# Minibinder edits against a DUF3124 domain-containing protein

The target is a DUF3124 domain-containing protein from Cyanophyceae.

Target sequence: MRLGGLIAVGLMAACAPSPPRSTAPNPMPTTGVPLGLAVNPNVTEIAPDQLPPVAQGQVVYVPVYSEIYDFGPSRPFQLTATLSLRNTDPVHPIFVEAVDYYDSSGTLVTAYLSQPLKLGPLASTAVVVESGNTFGGSGANFLVTWRAATSVSDPVIEAVMISTASQQGVSFLSLGRVIEER

Starting binder: GKTYILYAPHLSEDVDEVRRYNSENREEIKAAARRAVGSDNVEITMPIERREDGRLQIVIIVVLLDAN

Predicted starting complex, target first:
Amino acid sequence: MRLGGLIAVGLMAACAPSPPRSTAPNPMPTTGVPLGLAVNPNVTEIAPDQLPPVAQGQVVYVPVYSEIYDFGPSRPFQLTATLSLRNTDPVHPIFVEAVDYYDSSGTLVTAYLSQPLKLGPLASTAVVVESGNTFGGSGANFLVTWRAATSVSDPVIEAVMISTASQQGVSFLSLGRVIEER
Amino acid sequence: GKTYILYAPHLSEDVDEVRRYNSENREEIKAAARRAVGSDNVEITMPIERREDGRLQIVIIVVLLDAN
Repeated sequence: MRLGGLIAVGLMAACAPSPPRSTAPNPMPTTGVPLGLAVNPNVTEIAPDQLPPVAQGQVVYVPVYSEIYDFGPSRPFQLTATLSLRNTDPVHPIFVEAVDYYDSSGTLVTAYLSQPLKLGPLASTAVVVESGNTFGGSGANFLVTWRAATSVSDPVIEAVMISTASQQGVSFLSLGRVIEER
Repeated sequence: GKTYILYAPHLSEDVDEVRRYNSENREEIKAAARRAVGSDNVEITMPIERREDGRLQIVIIVVLLDAN
């Protein structure tokens, strides 16, 4: 009795670095990388010890909706969220210290920044969040922490949710709410 | 530019410890990532992600910069 069955058990060698990702024909932003980081001179990392003293700053809460209900069958639309961070000051930079994503239980899912970002005057960046990691609730959020070395106009910090899986096309904004003035 | 996703072997449930590890070892990790992809003309970010088992992992995203 022999045979036949090929038992390829445990053959996925998940060792060493992940395979290189191929360059897509459509050069979309890489998920999890702040938009413009590699190419925009006004979106740059700086070392934490190069942060100025806090003359102004905030912690901003941004609600994120991983799903919404539509008319008809009781199944939600899955949504992709894009967090947008915009320096509205025409003269001064701001420094984004943290972009942290929490699930509906308040558990940290992703800390997107390993270094602060300097956003030059009127510069902006964005972080894209795949909705699948937050499925199971409509109560996810970002916490964004920023500072400036002088008085600046308040940045715009908000999320855009869009449907990526429906022909109906859904999009809406979720505005940031300041929860702490620094 | 071409993008690589690498993972650091350090895992912990302690958010503050992983953030500190990431910050303190940043330059060593970036040097290892450049060796692994075979290029110094890169931009590297190192977000921290929670795994399904509850442990935090440093994800190393390497974007190869264009030659121009």

All structures and outcomes here are computed predictions, not measurements.

## Ile5 to Val and Leu65 to Tyr

The sequence containing Ile5 to Val and Leu65 to Tyr is predicted to bind about as tightly as the starting design, which remains the baseline. The pose shifts, and binder position 5, in the first strand, loses a faint contact with target Arg21. In a binder loop, Tyr65 rests on target Ala38 just as leucine does, so the larger ring seems to add little.

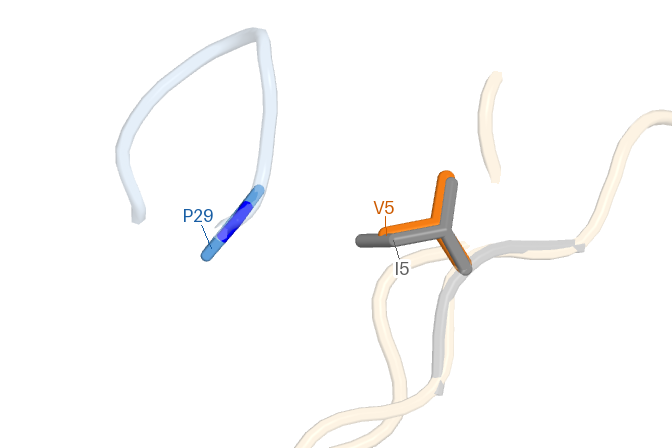
Ile5 to Val near target Pro29, with the old binder laid onto the new pose, the old side chain gray, the new one orange and target residues blue. Only one of the repeated predictions is pictured each time, with dashes for its possible hydrogen bonds; only those that persist from model to model count as bonds in the text.

## Lys2 to Arg and Leu65 to His

If we introduce Lys2 to Arg and Leu65 to His, predicted binding holds steady, and the baseline stays. Neither side chain at binder position 2 keeps hold of the target, and His65 only grazes target Ala38. The shifted pose also separates binder Glu43 from the like-charged target Glu45, without a net gain.

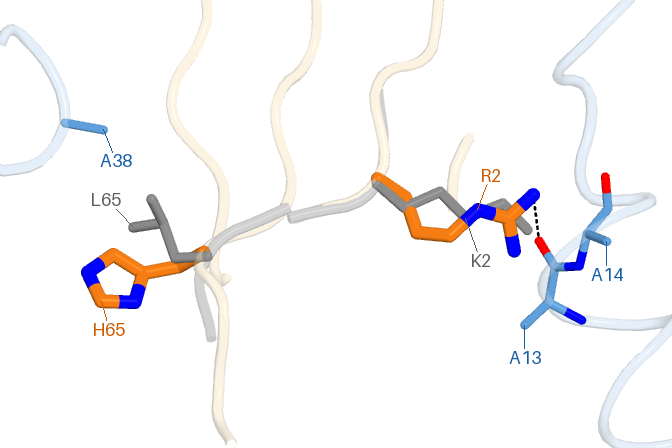
Lys2 to Arg and Leu65 to His with target Ala13, Ala14 and Ala38, the old binder laid onto the new pose.

## Lys2 to Asp and Thr3 to Trp

Lys2 to Asp with Thr3 to Trp makes predicted binding about the same, so neither is kept. In a shifted pose, the binder's now negative position 2 forms a salt bridge with target Arg21. Position 3 trades a light touch on Arg21 for packing against target Ser22. These contacts at the start of the first strand apparently count for little.

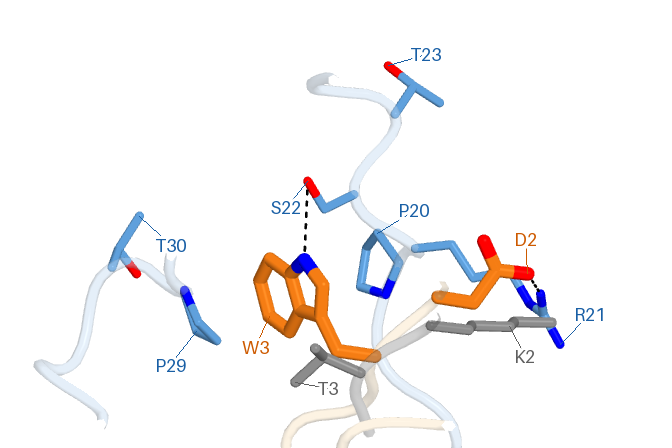
Lys2 to Asp and Thr3 to Trp beside target Pro20, Arg21, Ser22 and Thr23.

## Met46 to Gln and Ile61 to Val

Predicted affinity following Met46 to Gln and Ile61 to Val is roughly maintained, and the baseline is unchanged. Although the pose moves, binder position 46 in the second strand still brushes target Ser114. In the third strand, Val61 retains isoleucine's hydrophobic contact with target Val33 despite being one carbon smaller.

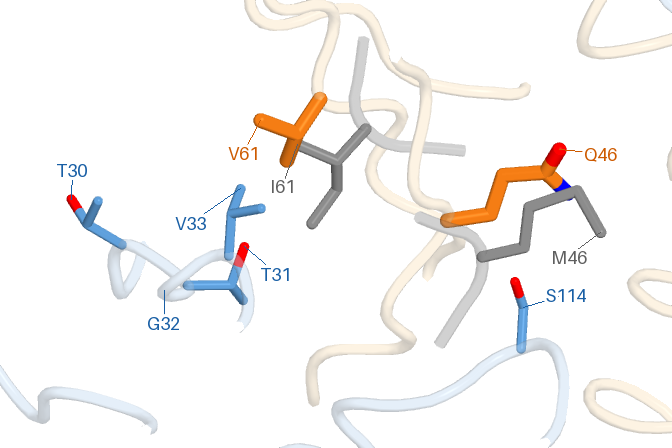
Met46 to Gln and Ile61 to Val with target Thr30 to Val33 and Ser114.

## Ile5 to Leu and Arg19 to Gly

Relative to the baseline, Ile5 to Leu with Arg19 to Gly makes a far poorer predicted binder, with no reliable placement on the target, and is discarded. Binder Ile5 only skims target Arg21, whereas Arg19, in the helix, forms a salt bridge with target Asp100. Glycine removes that charge and tends to destabilize helices. It is the likelier cause, though the pair does not isolate it.

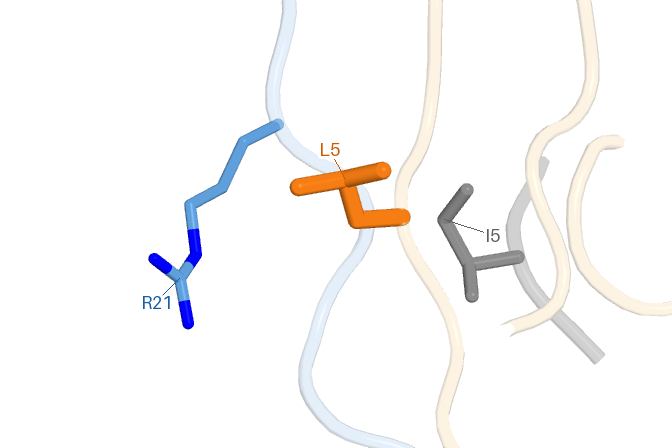
Ile5 to Leu near target Arg21.

## Ile5 to Thr and Ala32 to Glu

The sequence containing Ile5 to Thr and Ala32 to Glu is predicted to bind more tightly and becomes the baseline. Binder Thr5 loses the faint contact with target Arg21, while Glu32 reaches from the helix to target Ile7, which alanine does not. The pose shifts, bringing binder Pro9 onto target Ala8 and binder Arg50 onto target Leu108. The gain could come from either edit or from the repositioning they produce together.

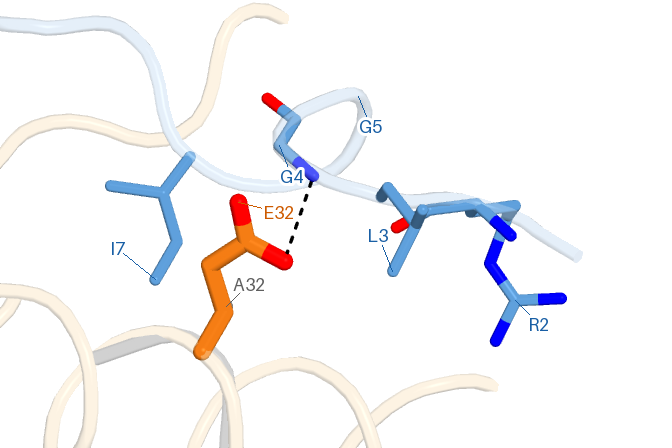
Ala32 to Glu near target Arg2, Leu3 and Ile7, with the old binder laid onto the new pose.

## Arg51 to Trp and Arg55 to Met

If we introduce Arg51 to Trp and Arg55 to Met, predicted binding is far looser, with no dependable pose, and the baseline stands. Neither binder arginine has a lasting target contact, so lost contacts do not explain this. Replacing two charges with hydrophobic groups may disturb the turn between the second and third strands.

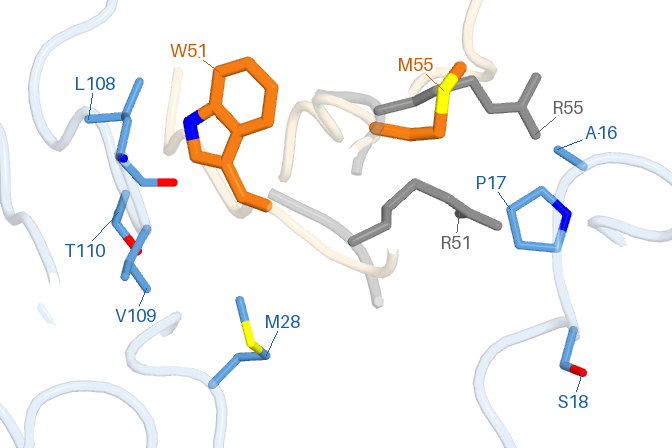
Arg51 to Trp and Arg55 to Met laid onto the baseline pose, near target Ala16 to Ser18 and Leu108 to Thr110.

## Glu28 to Arg and Asp53 to Tyr

Glu28 to Arg with Asp53 to Tyr makes predicted binding much weaker, leaving the pose uncertain, and is dropped. In the baseline, the binder's helical Glu28 forms a salt bridge with target Arg2 and lies against target Leu6. Arginine would turn that attraction into repulsion. Binder Asp53 has no stable target contact but may support its own loop, so either edit could be responsible.

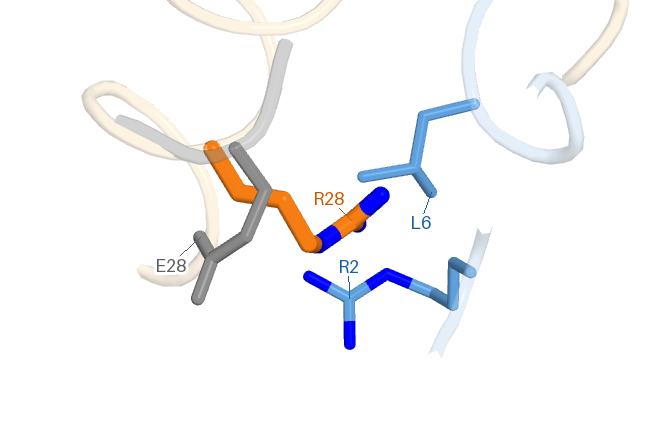
Glu28 to Arg laid onto the baseline pose, with target Arg2 and Leu6.

## Ile48 to Trp and Ile61 to Met

Predicted affinity following Ile48 to Trp and Ile61 to Met falls sharply, with no well-defined complex, so the baseline stays. Binder Ile48 makes a backbone-to-backbone hydrogen bond with target Ala111, and bulky tryptophan may crowd this strand pairing. Binder position 61, against target Val33, also loses the strand-favoring branched shape that isoleucine and valine share.

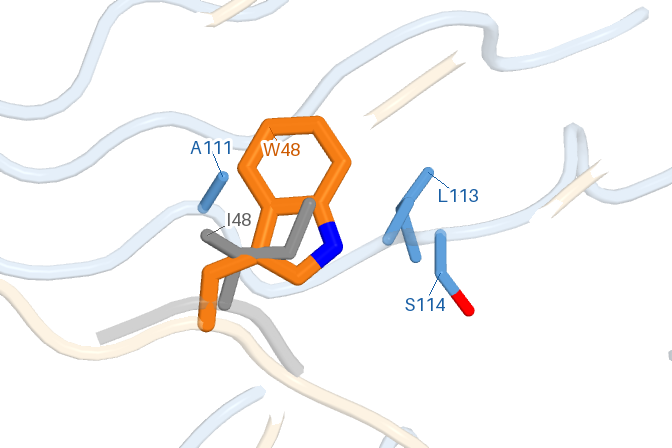
Ile48 to Trp laid onto the baseline pose, with target Ala111, Leu113 and Ser114.

## Glu43 to Tyr and Met46 to Pro

Relative to the baseline, Glu43 to Tyr with Met46 to Pro makes a poorer predicted binder and is not kept. Binder Glu43 touches target Ala38, while tyrosine also reaches target Leu37 and hydrogen-bonds to target Glu45. In the shifted pose, binder Pro47 and Glu49 engage target Thr31, but the contacts of binder Pro9 with target Ala8 and of binder Arg50 with target Leu108 lose their packing.

Binder position 46 also exchanges its backbone hydrogen bond to target Ser114 for simple contact. Proline lacks a backbone NH and fits strands poorly, which may outweigh the additions.

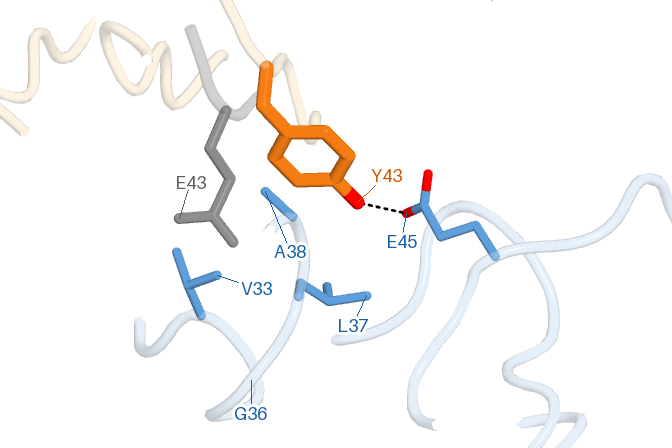
Glu43 to Tyr with target Val33, Leu37, Ala38 and Glu45.

## Arg26 to Lys and Glu43 to Asn

The sequence containing Arg26 to Lys and Glu43 to Asn is predicted to bind more loosely and is set aside. From the binder's helix, Arg26 forms a salt bridge with target Glu45, hydrogen-bonds to target Ser114 and leans on target Gln115. Lysine keeps only the last contact, suggesting that arginine's reach and forked tip matter beyond its charge. Binder Asn43 adds a contact with target Leu37, but as the pose moves, binder Pro9 and Arg50 again lose their packing on target Ala8 and Leu108.

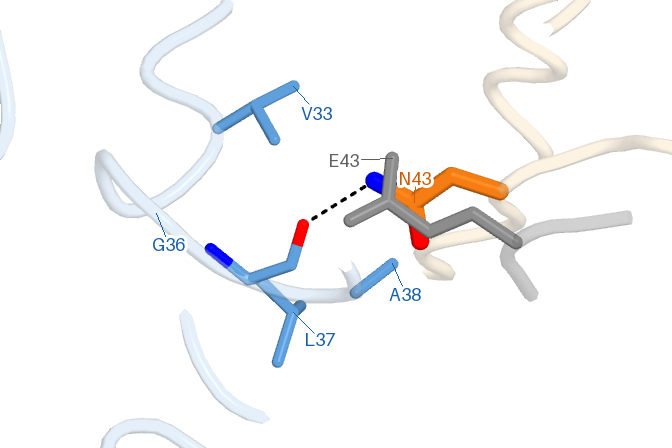
Glu43 to Asn with target Val33, Gly36, Leu37 and Ala38.

## Glu32 to Ala and Leu56 to Phe

If we introduce Glu32 to Ala and Leu56 to Phe, predicted binding stays level, and the baseline is retained. Binder position 32 lets go of target Ile7, while Phe56 in the third strand settles on target Leu108, which leucine scarcely reaches. The pose shifts, costing binder Pro9 its contact with target Ala8 and binder Arg50 its hydrogen bond to the target's Leu108 backbone. Either Glu32 contributes little or phenylalanine offsets its loss.

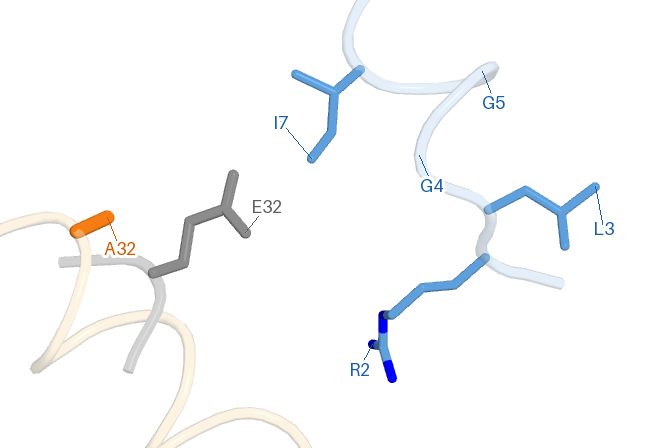
Glu32 to Ala near target Arg2, Leu3 and Ile7.

## Leu11 to Lys and Glu43 to Arg

Leu11 to Lys with Glu43 to Arg makes no real difference to predicted binding and is not carried forward. Binder loop position 11 stays free of the target, while Arg43 adds target Val33 to the existing Ala38 contact. Binder Asn22, Leu56 and Val63 gain packing on target Ser114, Leu108 and Thr30, respectively, and binder Arg50 loses its packing on Leu108. Position 43 does not appear to need a negative charge.

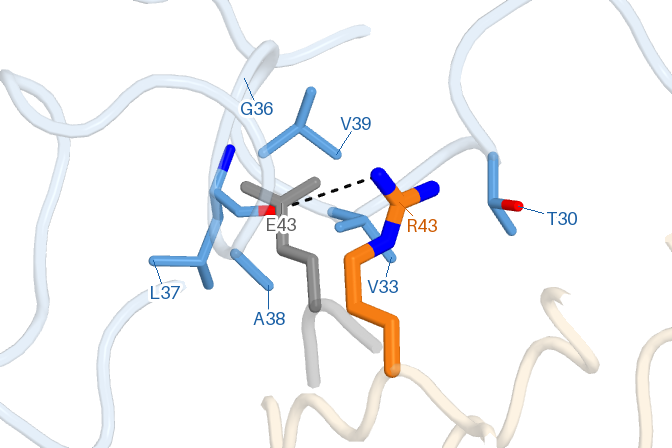
Glu43 to Arg with target Val33, Leu37 and Ala38.

## Asn22 to Tyr and Ala33 to Asn

Predicted affinity following Asn22 to Tyr and Ala33 to Asn decreases greatly, so the baseline holds. Both edits are in the binder's helix. Asn22 hydrogen-bonds to target Ser114 and Ala33 grazes target Ile7, but neither replacement keeps a contact. Binder Pro9 also leaves target Ala8 as the pose shifts. Tyrosine may be too large for the polar spot at Ser114, and asparagine suits a helix less well than alanine.

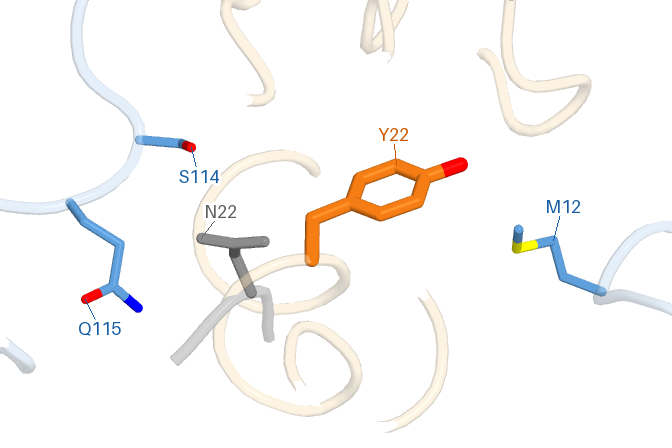
Asn22 to Tyr with target Met12, Ser114 and Gln115.

## Pro47 to Met and Arg51 to Lys

Relative to the baseline, Pro47 to Met with Arg51 to Lys makes a better predicted binder, and both edits are carried forward. In the binder's second strand, Pro47 contacts only target Tyr112, whereas the longer, flexible methionine also covers target Gly32 and Thr110. Binder position 51 stays positive and without a steady contact. The pose adjusts, seating binder Leu56 on target Leu108 and releasing binder Pro9 from target Ala8. Broader packing and a more regular strand make Met47 the plausible source, although it is not tested alone.

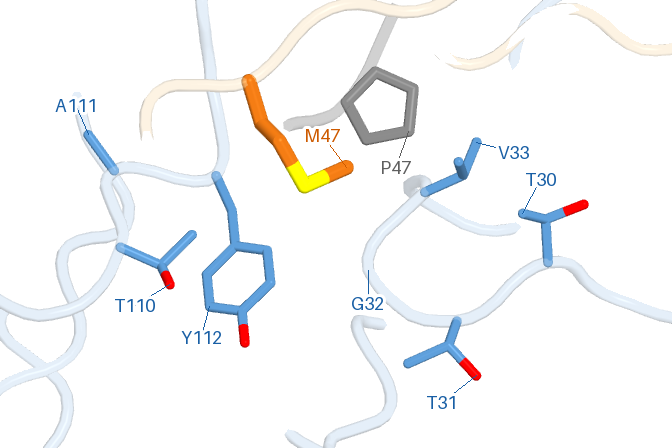
Pro47 to Met with target Gly32, Thr110, Ala111 and Tyr112.

## Glu32 to Val and Ala36 to Arg

The sequence containing Glu32 to Val and Ala36 to Arg is predicted to bind with much the same tightness, leaving the baseline in place. The pose moves, but neither binder helix position has a persistent target contact before or after. Glu32 therefore looks dispensable in this baseline.

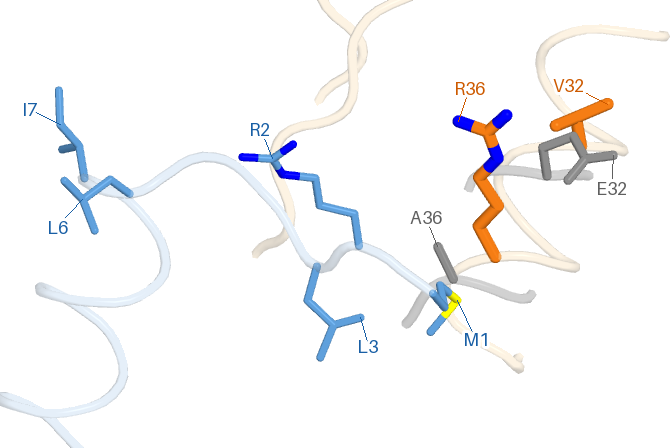
Glu32 to Val and Ala36 to Arg near target Met1, Arg2, Leu6 and Ile7.

## Tyr7 to Val and Leu56 to Phe

If we introduce Tyr7 to Val and Leu56 to Phe, predicted binding is steady, and neither edit is adopted. Binder Tyr7 has no regular contact, but in a shifted pose valine pairs its backbone with target Ile7 and packs against target Ile7 and Val9. Binder Thr5 joins this pairing at target Val9, while binder Leu6 and Tyr21 meet target Ala8 and Leu3. Binder Phe56 keeps the contact with target Leu108, though binder Arg50 loses its hydrogen bond there. The extra pairing near the target's N-terminus brings no net benefit.

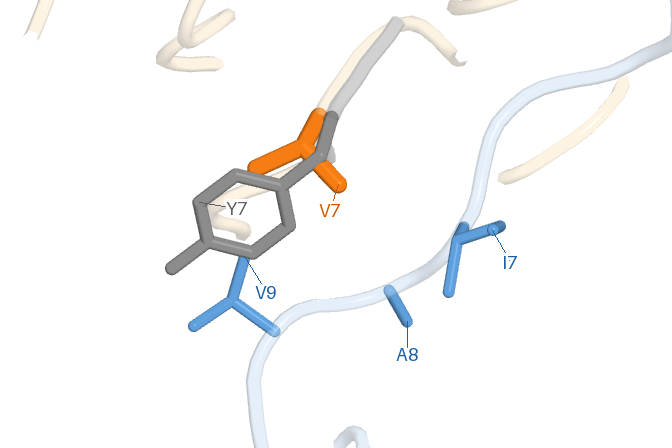
Tyr7 to Val with target Ile7, Ala8 and Val9.

## Tyr7 to Leu and Leu56 to Arg

Tyr7 to Leu with Leu56 to Arg makes predicted binding far weaker, and the baseline stays. Binder position 7 has no steady contact in either form. Binder Arg56 replaces hydrophobic packing on target Leu108 with a hydrogen bond to its backbone, and binder Arg50 loses its own bond there. The shifted pose gains backbone pairing between binder Met46 and target Ser114. Since both Phe56 variants tolerate losing the Arg50 bond, the missing hydrophobic contact is a likelier cause, though Leu7 may contribute.

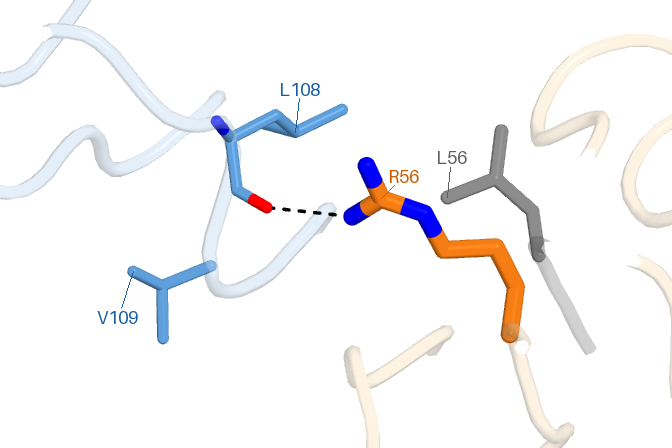
Leu56 to Arg with target Leu108 and Val109.

## The resulting design

The best design carries Ile5 to Thr, Ala32 to Glu, Pro47 to Met and Arg51 to Lys. It is predicted to bind far better than the starting design, with a confidently modelled interface.

Final binder: GKTYTLYAPHLSEDVDEVRRYNSENREEIKAEARRAVGSDNVEITMMIERKEDGRLQIVIIVVLLDAN

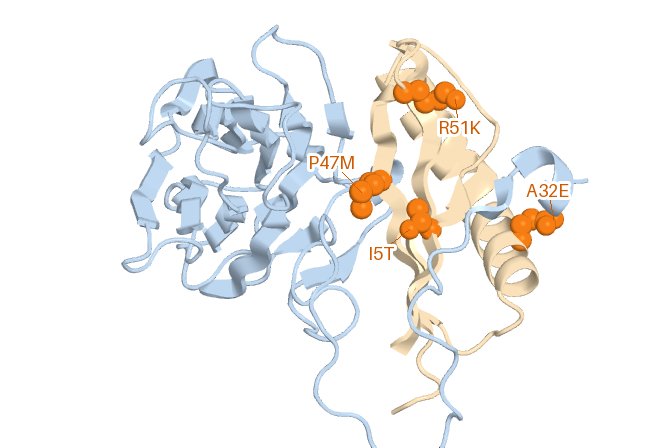
The final complex, with the target pale blue, the binder pale orange and side chains that differ from the start as orange spheres.

## What the target wants from a binder

The predictions favor a binder strand running along target Val109 to Ser114. Binder Met46, Ile48 and Arg50 make backbone hydrogen bonds with target Ser114, Ala111 and Val109, respectively. Position 47 appears to suit a long, flexible hydrophobic side chain spanning target Gly32, Thr110 and Tyr112. Binder Thr45 and Glu49 add packing on target Val33 and Thr110, and binder Arg50 lies along target Thr107 to Val109.

From the helix, the predictions favor arginines at binder positions 19 and 26, facing target Asp100 and Glu45, and small polar residues at 22 and 23, near target Ser114 and Pro48. Target Leu108 suits hydrophobic partners: binder Val15, and leucine or phenylalanine at position 56.

Because all edits come in pairs, the cautions are inferences. The predictions argue against proline at binder position 46, bulky rings at 22 or 48, a charge at 56, and replacing Arg19 or Arg26. They also disfavor making both 51 and 55 hydrophobic, or combining Arg28 with Tyr53. Extra contacts with the target's N-terminal stretch do not reliably improve predicted binding.